Engineer: The target is the bacterial XisI protein: MDTLDGYRQVIRAVLNPYTQLAYANVDVRNLAAFDADTDQYVILSEGWNGQRHHHGCLIHIEIRNGKVWIQRDGTEDGIATELVAAGISETDIVLGFQEPSVRPHTGFAVA

The starting binder is a nanobody, numbered sequentially along its chain: QLQLVESGGGLVQAGGSLRLSCTASGFSILMGWFRQGPGKEREFVASIIVVTGKTYYADSVKGRFTISRDNAKNTLYLQMNSLKSEDTAVYYCAAGDTVLVRLLRRLSLYEYWGKGTRVTVSS

The two are predicted to dock like this:
Amino acid sequence: MDTLDGYRQVIRAVLNPYTQLAYANVDVRNLAAFDADTDQYVILSEGWNGQRHHHGCLIHIEIRNGKVWIQRDGTEDGIATELVAAGISETDIVLGFQEPSVRPHTGFAVA
Amino acid sequence: QLQLVESGGGLVQAGGSLRLSCTASGFSILMGWFRQGPGKEREFVASIIVVTGKTYYADSVKGRFTISRDNAKNTLYLQMNSLKSEDTAVYYCAAGDTVLVRLLRRLSLYEYWGKGTRVTVSS
């Protein structure tokens, strides 16, 4: 198994628990949309908080140029921490949601 | 259903070594060892993220025990060195399909369990 195939499996294992998340007092669910052909890994949040429709991307990860790009991270504790703890190298993670000028200061890859 | 079968338990003198094995019937991204001593709750020993090789250990075994995996044989190992009487327990192989760092030491993260293998450390 090459490194990127291992990373794909880690990404799925780290993201899948979010589809099991139960929200108290609201009718909201999280849905996984994972496509290994394009290396797009998305958790969508959809539902209703009373009369207000809730719809958005909670997490968006993609593999691009051999690195794991975090394009959206709506989690409280940061998804990058979970990826590192599962053994993805910090030098293989890009915080894509950060402006490029900030990335050299994060401890992750710049690109 | 993932099936886990432990082996390698037995009687060993304090200060000695023992190697436990766990053969899995299929793939799981998270594997680990737990143990239950006499009159105690089942407790975390060690875990490994199979595809990256990242490992975690309970403080009580760190430096003495080594978790490893043979990917070709789909077999998890626990090398136990410098054994103490406190290490006497039934050792359980466990596996899970999710990775949550804050829960790696928790029984609830592990979906599949073996029947256990007994280790007795004599003084």

Analyst: All structures and outcomes here come from comparing computed predictions, not from measurements.

Engineer: Binder F27 rests against target Q9. Is F27V likely to reinforce the interaction?

Analyst: No, it is predicted to undermine it severely. The mutant has no reliable placement on the target. Valine may be too small, or branch too near the backbone, to support this loop.

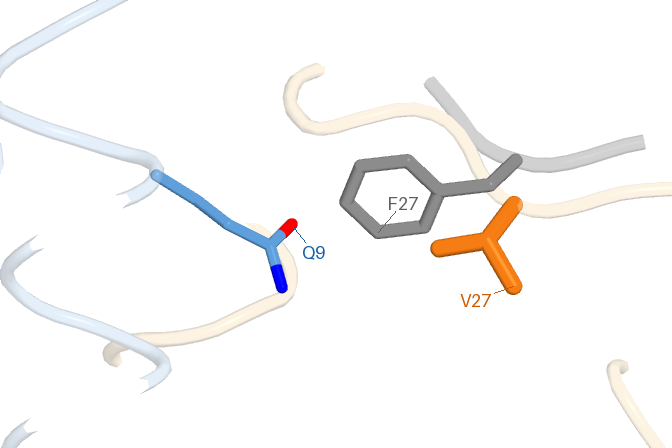
F27V beside target Q9, with the old side chain gray, the new one orange and the target blue. Dashes in these pictures mark polar contacts in a single prediction; the description keeps to bonds found in a majority of the models.

Engineer: Binder I29 touches target Q9, V10 and A13. Would I29H be preferred over the running best?

Analyst: No, the starting design is predicted to bind far better. No dependable pose emerges, perhaps because a polar ring suits this largely nonpolar patch of helix poorly.

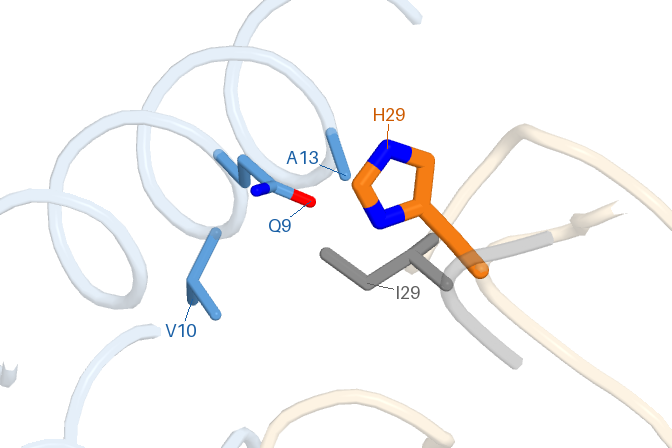
I29H with target Q9, V10 and A13.

Engineer: Binder L100 lies against target P17. Does L100R leave binding intact?

Analyst: Yes, and predicted binding improves greatly, making this the running best. R100 forms salt bridges with target D77 and E82, so the gain plausibly comes from a long, positive side chain reaching those acids.

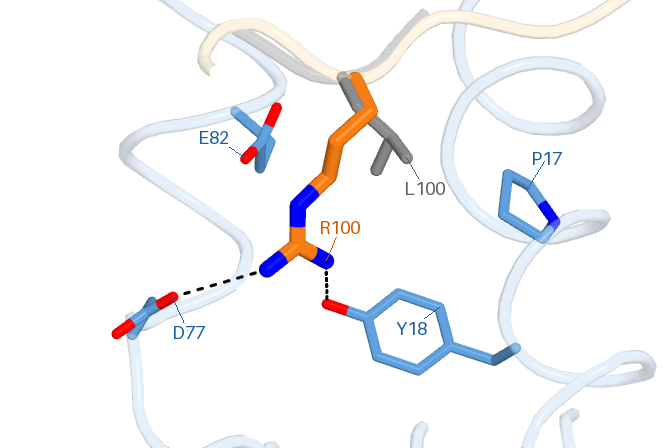
L100R with target P17, Y18, D77 and E82.

Engineer: Binder V51 contacts target M1, G6 and Q9. Could V51P weaken the interaction?

Analyst: Unlikely; it is expected to strengthen it, and is kept alongside L100R. P51 meets target G6, Q9 and V10, and binder T52 gains target Y7, though binder R100 loses target D77. Proline's rigid ring may settle the loop against the helix.

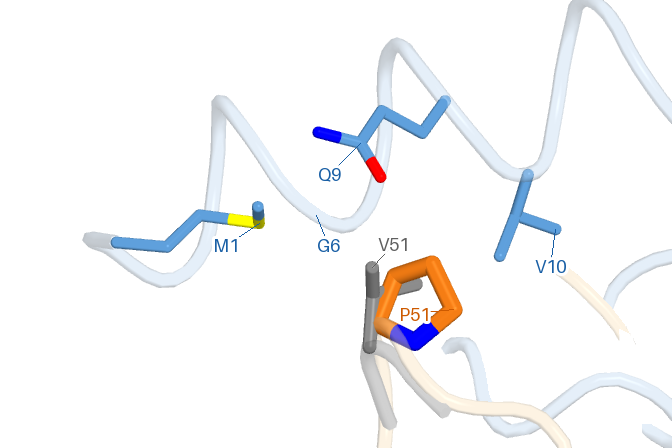
V51P with target M1, G6, Q9 and V10.

Engineer: Binder K54 lies along target A86 and G87. Does K54L disrupt the association?

Analyst: Yes, the predictions show it badly disrupted. Leucine keeps those neighbours and adds target A85, while binder T52 loses target Y7. The contacts hardly explain so large a drop; lysine's charged tip may suit this helix end better.

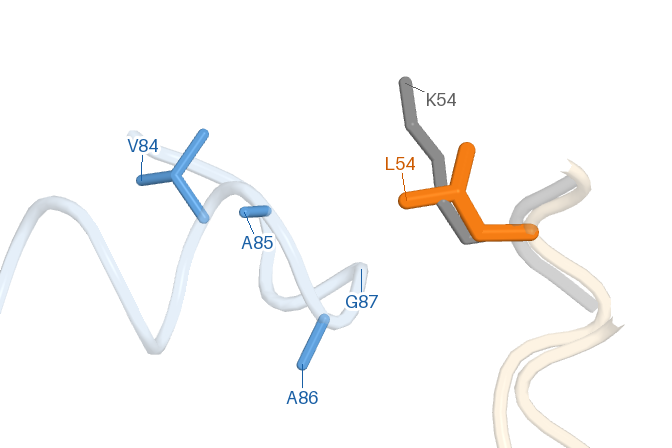
K54L with target V84, A85, A86 and G87.

Engineer: Binder F27 touches target Q9, and binder I49 touches target A86. Give a verdict on F27L+I49L: tighter, looser or the same?

Analyst: Much looser, as modelled. L27 makes no lasting contact and L49 still meets target A86. Binder V101 gains target A86, while binder T52 loses target Y7. These shifts offer no clear cause, and neither mutation is isolated.

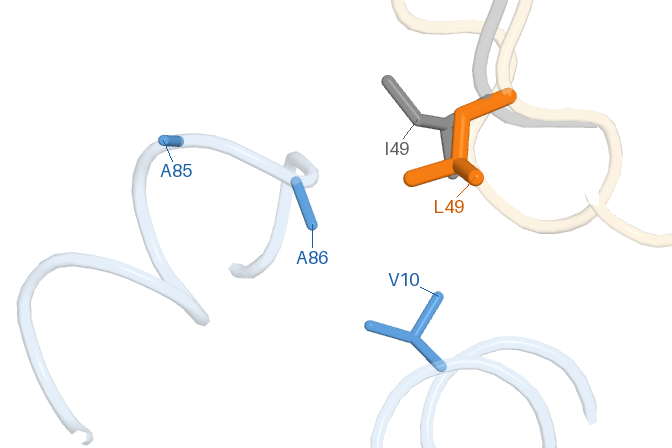
I49L with target V10, A85 and A86.

Engineer: Binder P51 meets target G6, Q9 and V10, and binder T98 meets target P17. Binder V101 touches target E82 and A85, with a backbone hydrogen bond to E82. Is P51V+T98A+V101P likely to reinforce the interaction?

Analyst: No, a large loss is predicted. V51 returns to target M1, G6 and Q9, A98 only grazes target A13 and P17, and binder T52 loses target Y7. P101 keeps its neighbours but loses the hydrogen bond, as fits proline's lack of a backbone NH. Undoing V51P probably accounts for part of the drop.

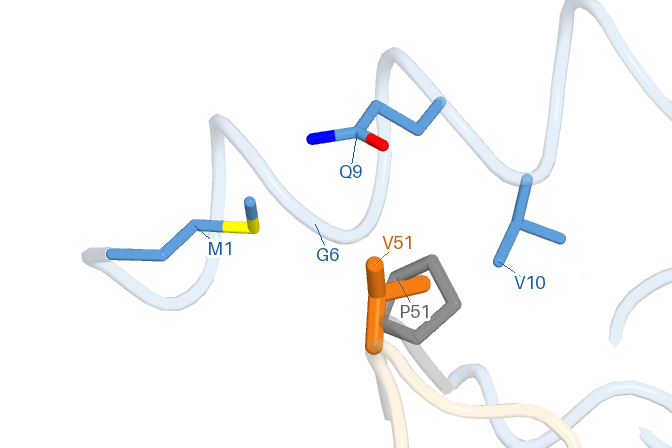
P51V with target M1, G6, Q9 and V10.

Engineer: Binder D97 only brushes target A13. Would D97K be preferred over the running best?

Analyst: No, neither is predicted to bind better, so D97 stays. Lysine makes the same faint contact, suggesting that this position is too peripheral for a charge reversal to matter.

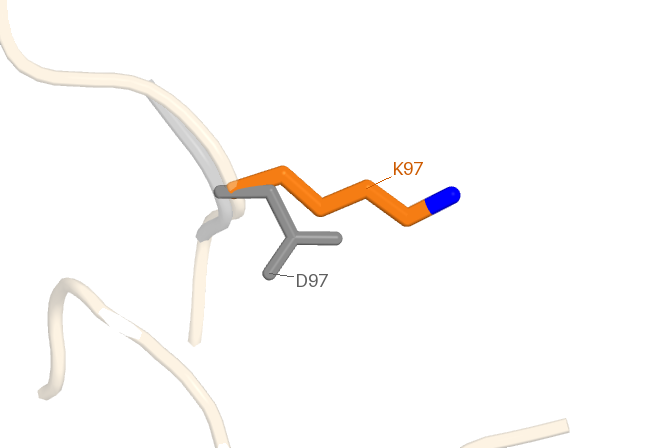
D97K, with no target residue near enough to draw.

Engineer: Binder I29 now touches target Q9 and A13, and binder T98 touches target P17. Binder T52 contacts target Y7 and G87 and hydrogen-bonds to the backbone of target A86. Does I29H+T52I+T98M leave binding intact?

Analyst: No, predicted binding is severely impaired, with no trustworthy pose. I29H was damaging alone and could suffice, although T52I also removes a hydrogen-bonding hydroxyl.

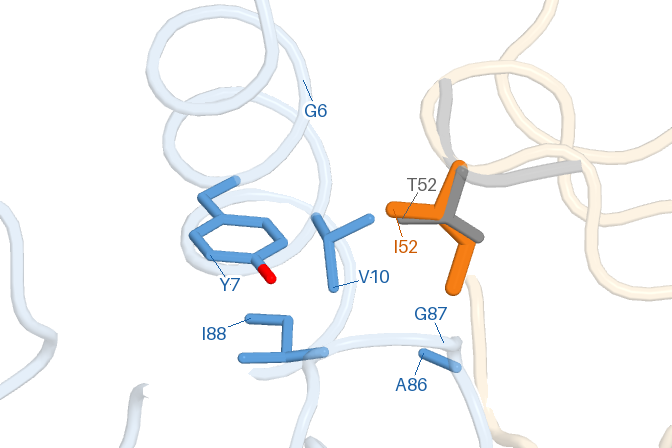
T52I laid onto the earlier design's pose, with target G6, Y7, V10, A86, G87 and I88.

Engineer: Binder F27 and T98 touch target Q9 and P17, respectively. Binder V99 sits against target A13 and V14, sharing a backbone hydrogen bond with A13. Could F27L+T98N+V99I weaken the interaction?

Analyst: Unlikely; it is computed to strengthen it, and all three mutations enter the running best. L27 has no stable contact, N98 keeps target P17, and binder T52 loses target Y7. I99 retains valine's contacts and also reaches target A86. Its extra carbon may fill space between the target's helices, though the credit cannot be divided. Since leucine is tolerated at binder position 27 here, I49L becomes the likelier cause of the F27L+I49L loss.

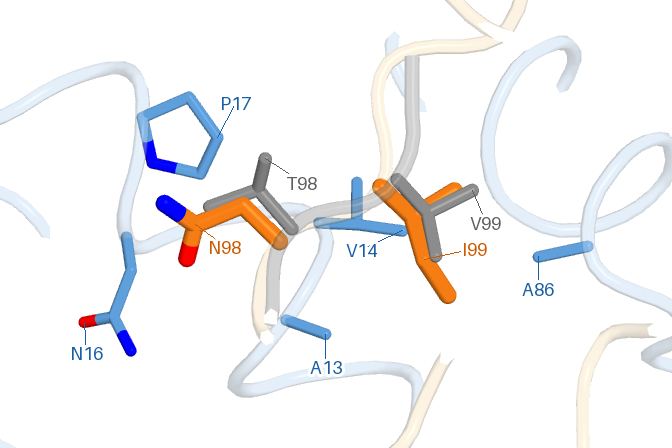
V99I and T98N with target A13, V14, N16, P17 and A86.

Engineer: Binder Y56 hydrogen-bonds to the backbone of target A85. Binder V101 leans on target E82 and A85, its backbone bonding to E82. Does Y56F+V101A disrupt the association?

Analyst: No, it is predicted to be essentially unaffected, and the running best stands. F56 merely skims target A85, and A101 keeps only the backbone bond to target E82. The tyrosine hydroxyl and valine's packing both appear dispensable.

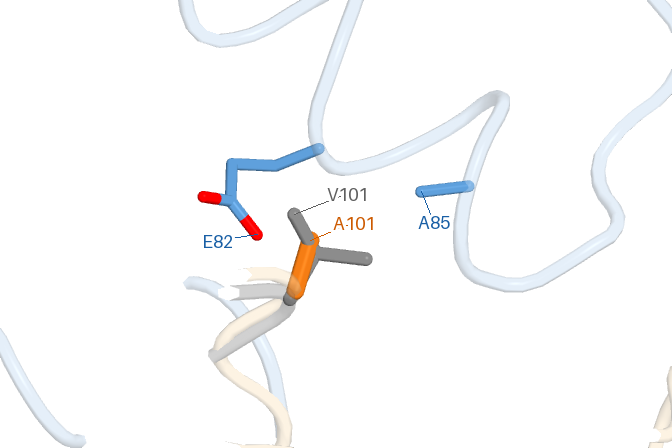
V101A with target E82 and A85.

Engineer: Binder I99 nestles against target A13, V14 and A86, bonded backbone to backbone with A13. What is the verdict on I99N: tighter, looser or the same?

Analyst: Far looser, by prediction. The mutant finds no convincing pose. Asparagine could in principle keep the backbone bond, so the likely problem is a polar amide among nonpolar side chains.

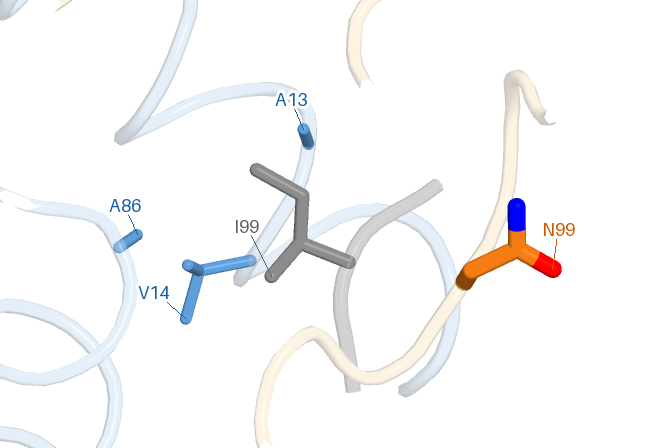
I99N with target A13, V14 and A86.

Engineer: Binder V101 still touches target E82 and A85. Is V101I likely to reinforce the interaction?

Analyst: No, it is expected to stay about as it is, so valine remains. Isoleucine keeps the same contacts, including the backbone bond to target E82. Together with the alanine result, this suggests that side-chain size matters little here.

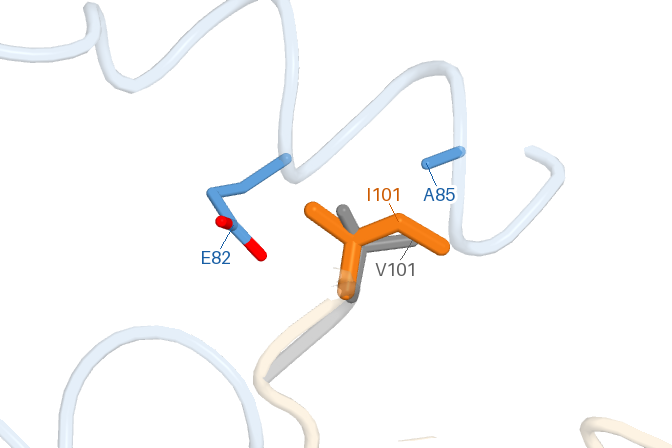
V101I with target E82 and A85.

Engineer: Binder K54 contacts target A86 and G87, and binder N98 contacts target P17. Would K54L+N98H be preferred over the running best?

Analyst: No, the running best is predicted to bind far better. H98 still meets target P17, and L54 again adds target A85. K54L caused a large loss alone, so this says little about histidine.

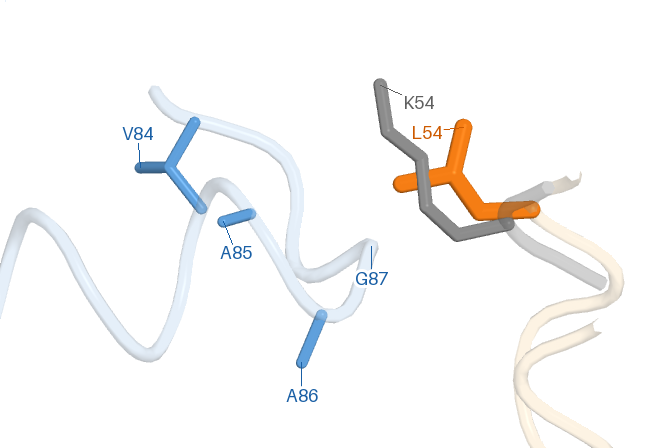
K54L with target V84, A85, A86 and G87.

Engineer: Binder I29 touches target Q9, binder P51 touches target G6, Q9 and V10, and binder R102 has a salt bridge with target D77. Does I29W+P51L+R102E leave binding intact?

Analyst: No, modelled binding suffers greatly, and no reliable pose remains. Tryptophan may crowd the helix, leucine gives up proline's rigidity, and glutamate may repel target D77. Any of these could contribute.

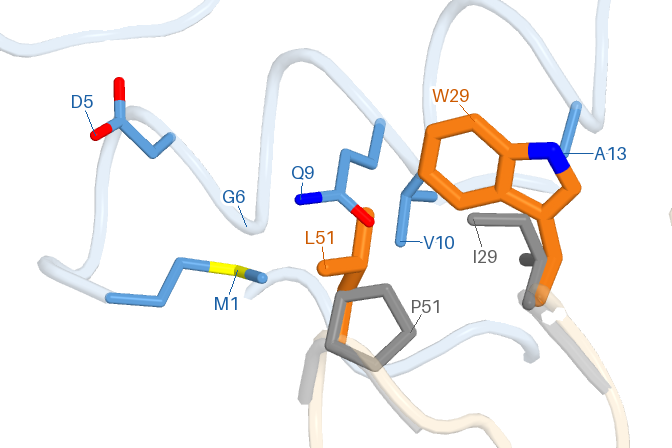
P51L and I29W laid onto the earlier design's pose, with target M1, D5, G6, Q9, V10 and A13.

Engineer: Binder I29 contacts target Q9, while binder I99 contacts target A13, V14 and A86. Could I29L+I99L weaken the interaction?

Analyst: Yes, it is predicted to weaken it. L29 only grazes target Q9 and A13, and L99 shifts to target V10 and A13 without its backbone bond. Binder T52 and V101 gain target Y7 and A86, respectively, but binder K54 loses target A86, binder N98 loses target P17, and V101 loses its bond to target E82. Leucine is the same size as isoleucine, so altered branching may be displacing the loop around binder position 99.

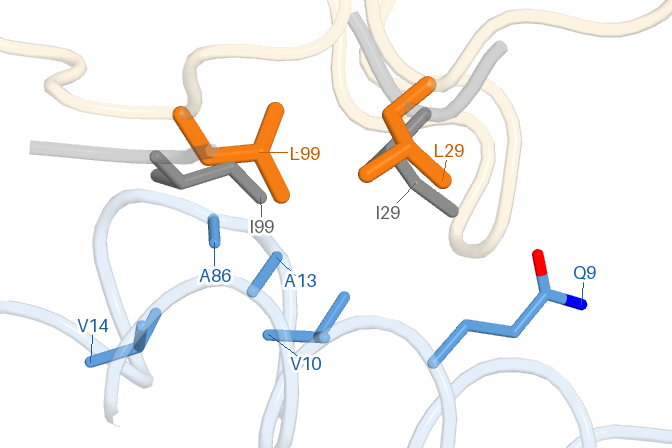
I99L and I29L with target Q9, V10, A13, V14 and A86.

Engineer: Binder I29 touches target Q9. Binder R100 now has a hydrogen bond to target Y18 and a salt bridge with target E82. Does I29V+R100I disrupt the association?

Analyst: No, association is predicted to improve, and both mutations are carried forward. V29 rests on target A13, I100 rests on target P17, and binder T52 regains target Y7. The polar contacts of R100 go, as does the salt bridge from binder R102 to target D77. A closer nonpolar fit may outweigh those losses, but with both positions changed, isoleucine is not shown to beat arginine by itself.

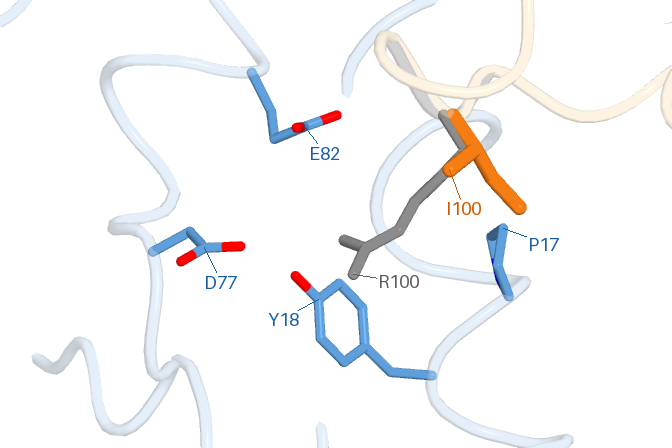
R100I with target P17, Y18, D77 and E82.

Engineer: Binder P51 sits on target G6, Q9 and V10. Binder T52 touches target Y7 and G87 and bonds to the backbone of target A86. Is P51A+T52S tighter, looser or the same?

Analyst: Much looser in the prediction, so it is not kept. The mutant has no dependable placement. Serine retains a hydroxyl, which suggests that lost bulk or loop rigidity is responsible, though neither mutation can be singled out.

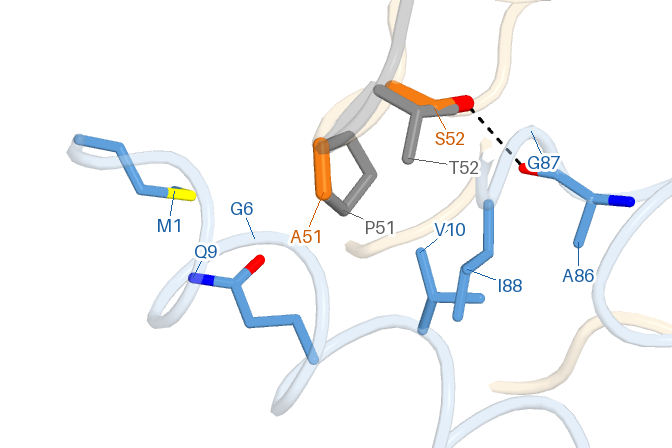
T52S and P51A with target M1, G6, Q9, V10, A86, G87 and I88.

Engineer: Which design is best overall?

Analyst: The one carrying F27L+I29V+V51P+T98N+V99I+L100I, which has a confidently modelled interface and is predicted to bind far better than the start: QLQLVESGGGLVQAGGSLRLSCTASGLSVLMGWFRQGPGKEREFVASIIVPTGKTYYADSVKGRFTISRDNAKNTLYLQMNSLKSEDTAVYYCAAGDNIIVRLLRRLSLYEYWGKGTRVTVSS

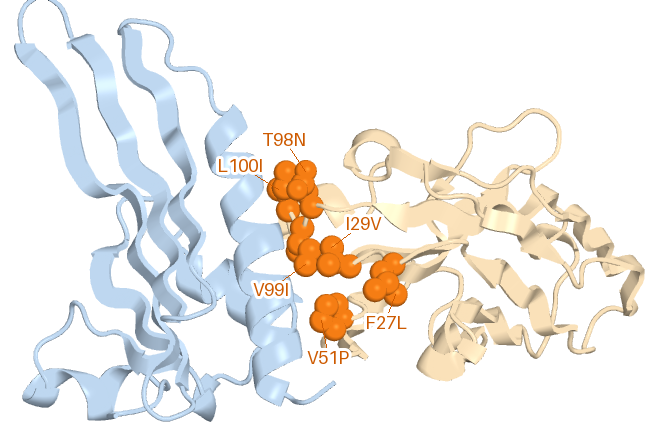
The final complex, with the target pale blue, the binder pale orange and the side chains that differ from the start as orange spheres.

Engineer: What does this target want from a binder?

Analyst: The predictions favor a closely fitted, mostly nonpolar surface against the target's helices, supported by hydrogen bonds involving the backbone. At its centre, binder I99 covers target V10, A13, V14 and A86 and bonds to the A13 backbone. Binder P51 sets a rigid ring against target G6, Q9 and V10, while binder T52 touches target Y7 and G87 and bonds to the A86 backbone. Binder I49 and K54, both on target A86, are worth keeping.

They also favor a compact, branched side chain such as valine at binder position 29, against target A13. Binder N98 and I100 cover target P17, though arginine at 100 offers another route through the target's acids. Binder position 101 accepts alanine, valine or isoleucine, each keeping its backbone bond to target E82. The charge at binder position 97 and the hydroxyl of binder Y56 seem to matter little.

The clearest things to avoid in the binder are valine at 27, histidine at 29, leucine at 54 and asparagine at 99, each predicted to be very costly alone. Leucine at 49 or 99, proline at 101 and replacements for P51 or T52 also look unfavorable, although that evidence comes mostly from combined mutations.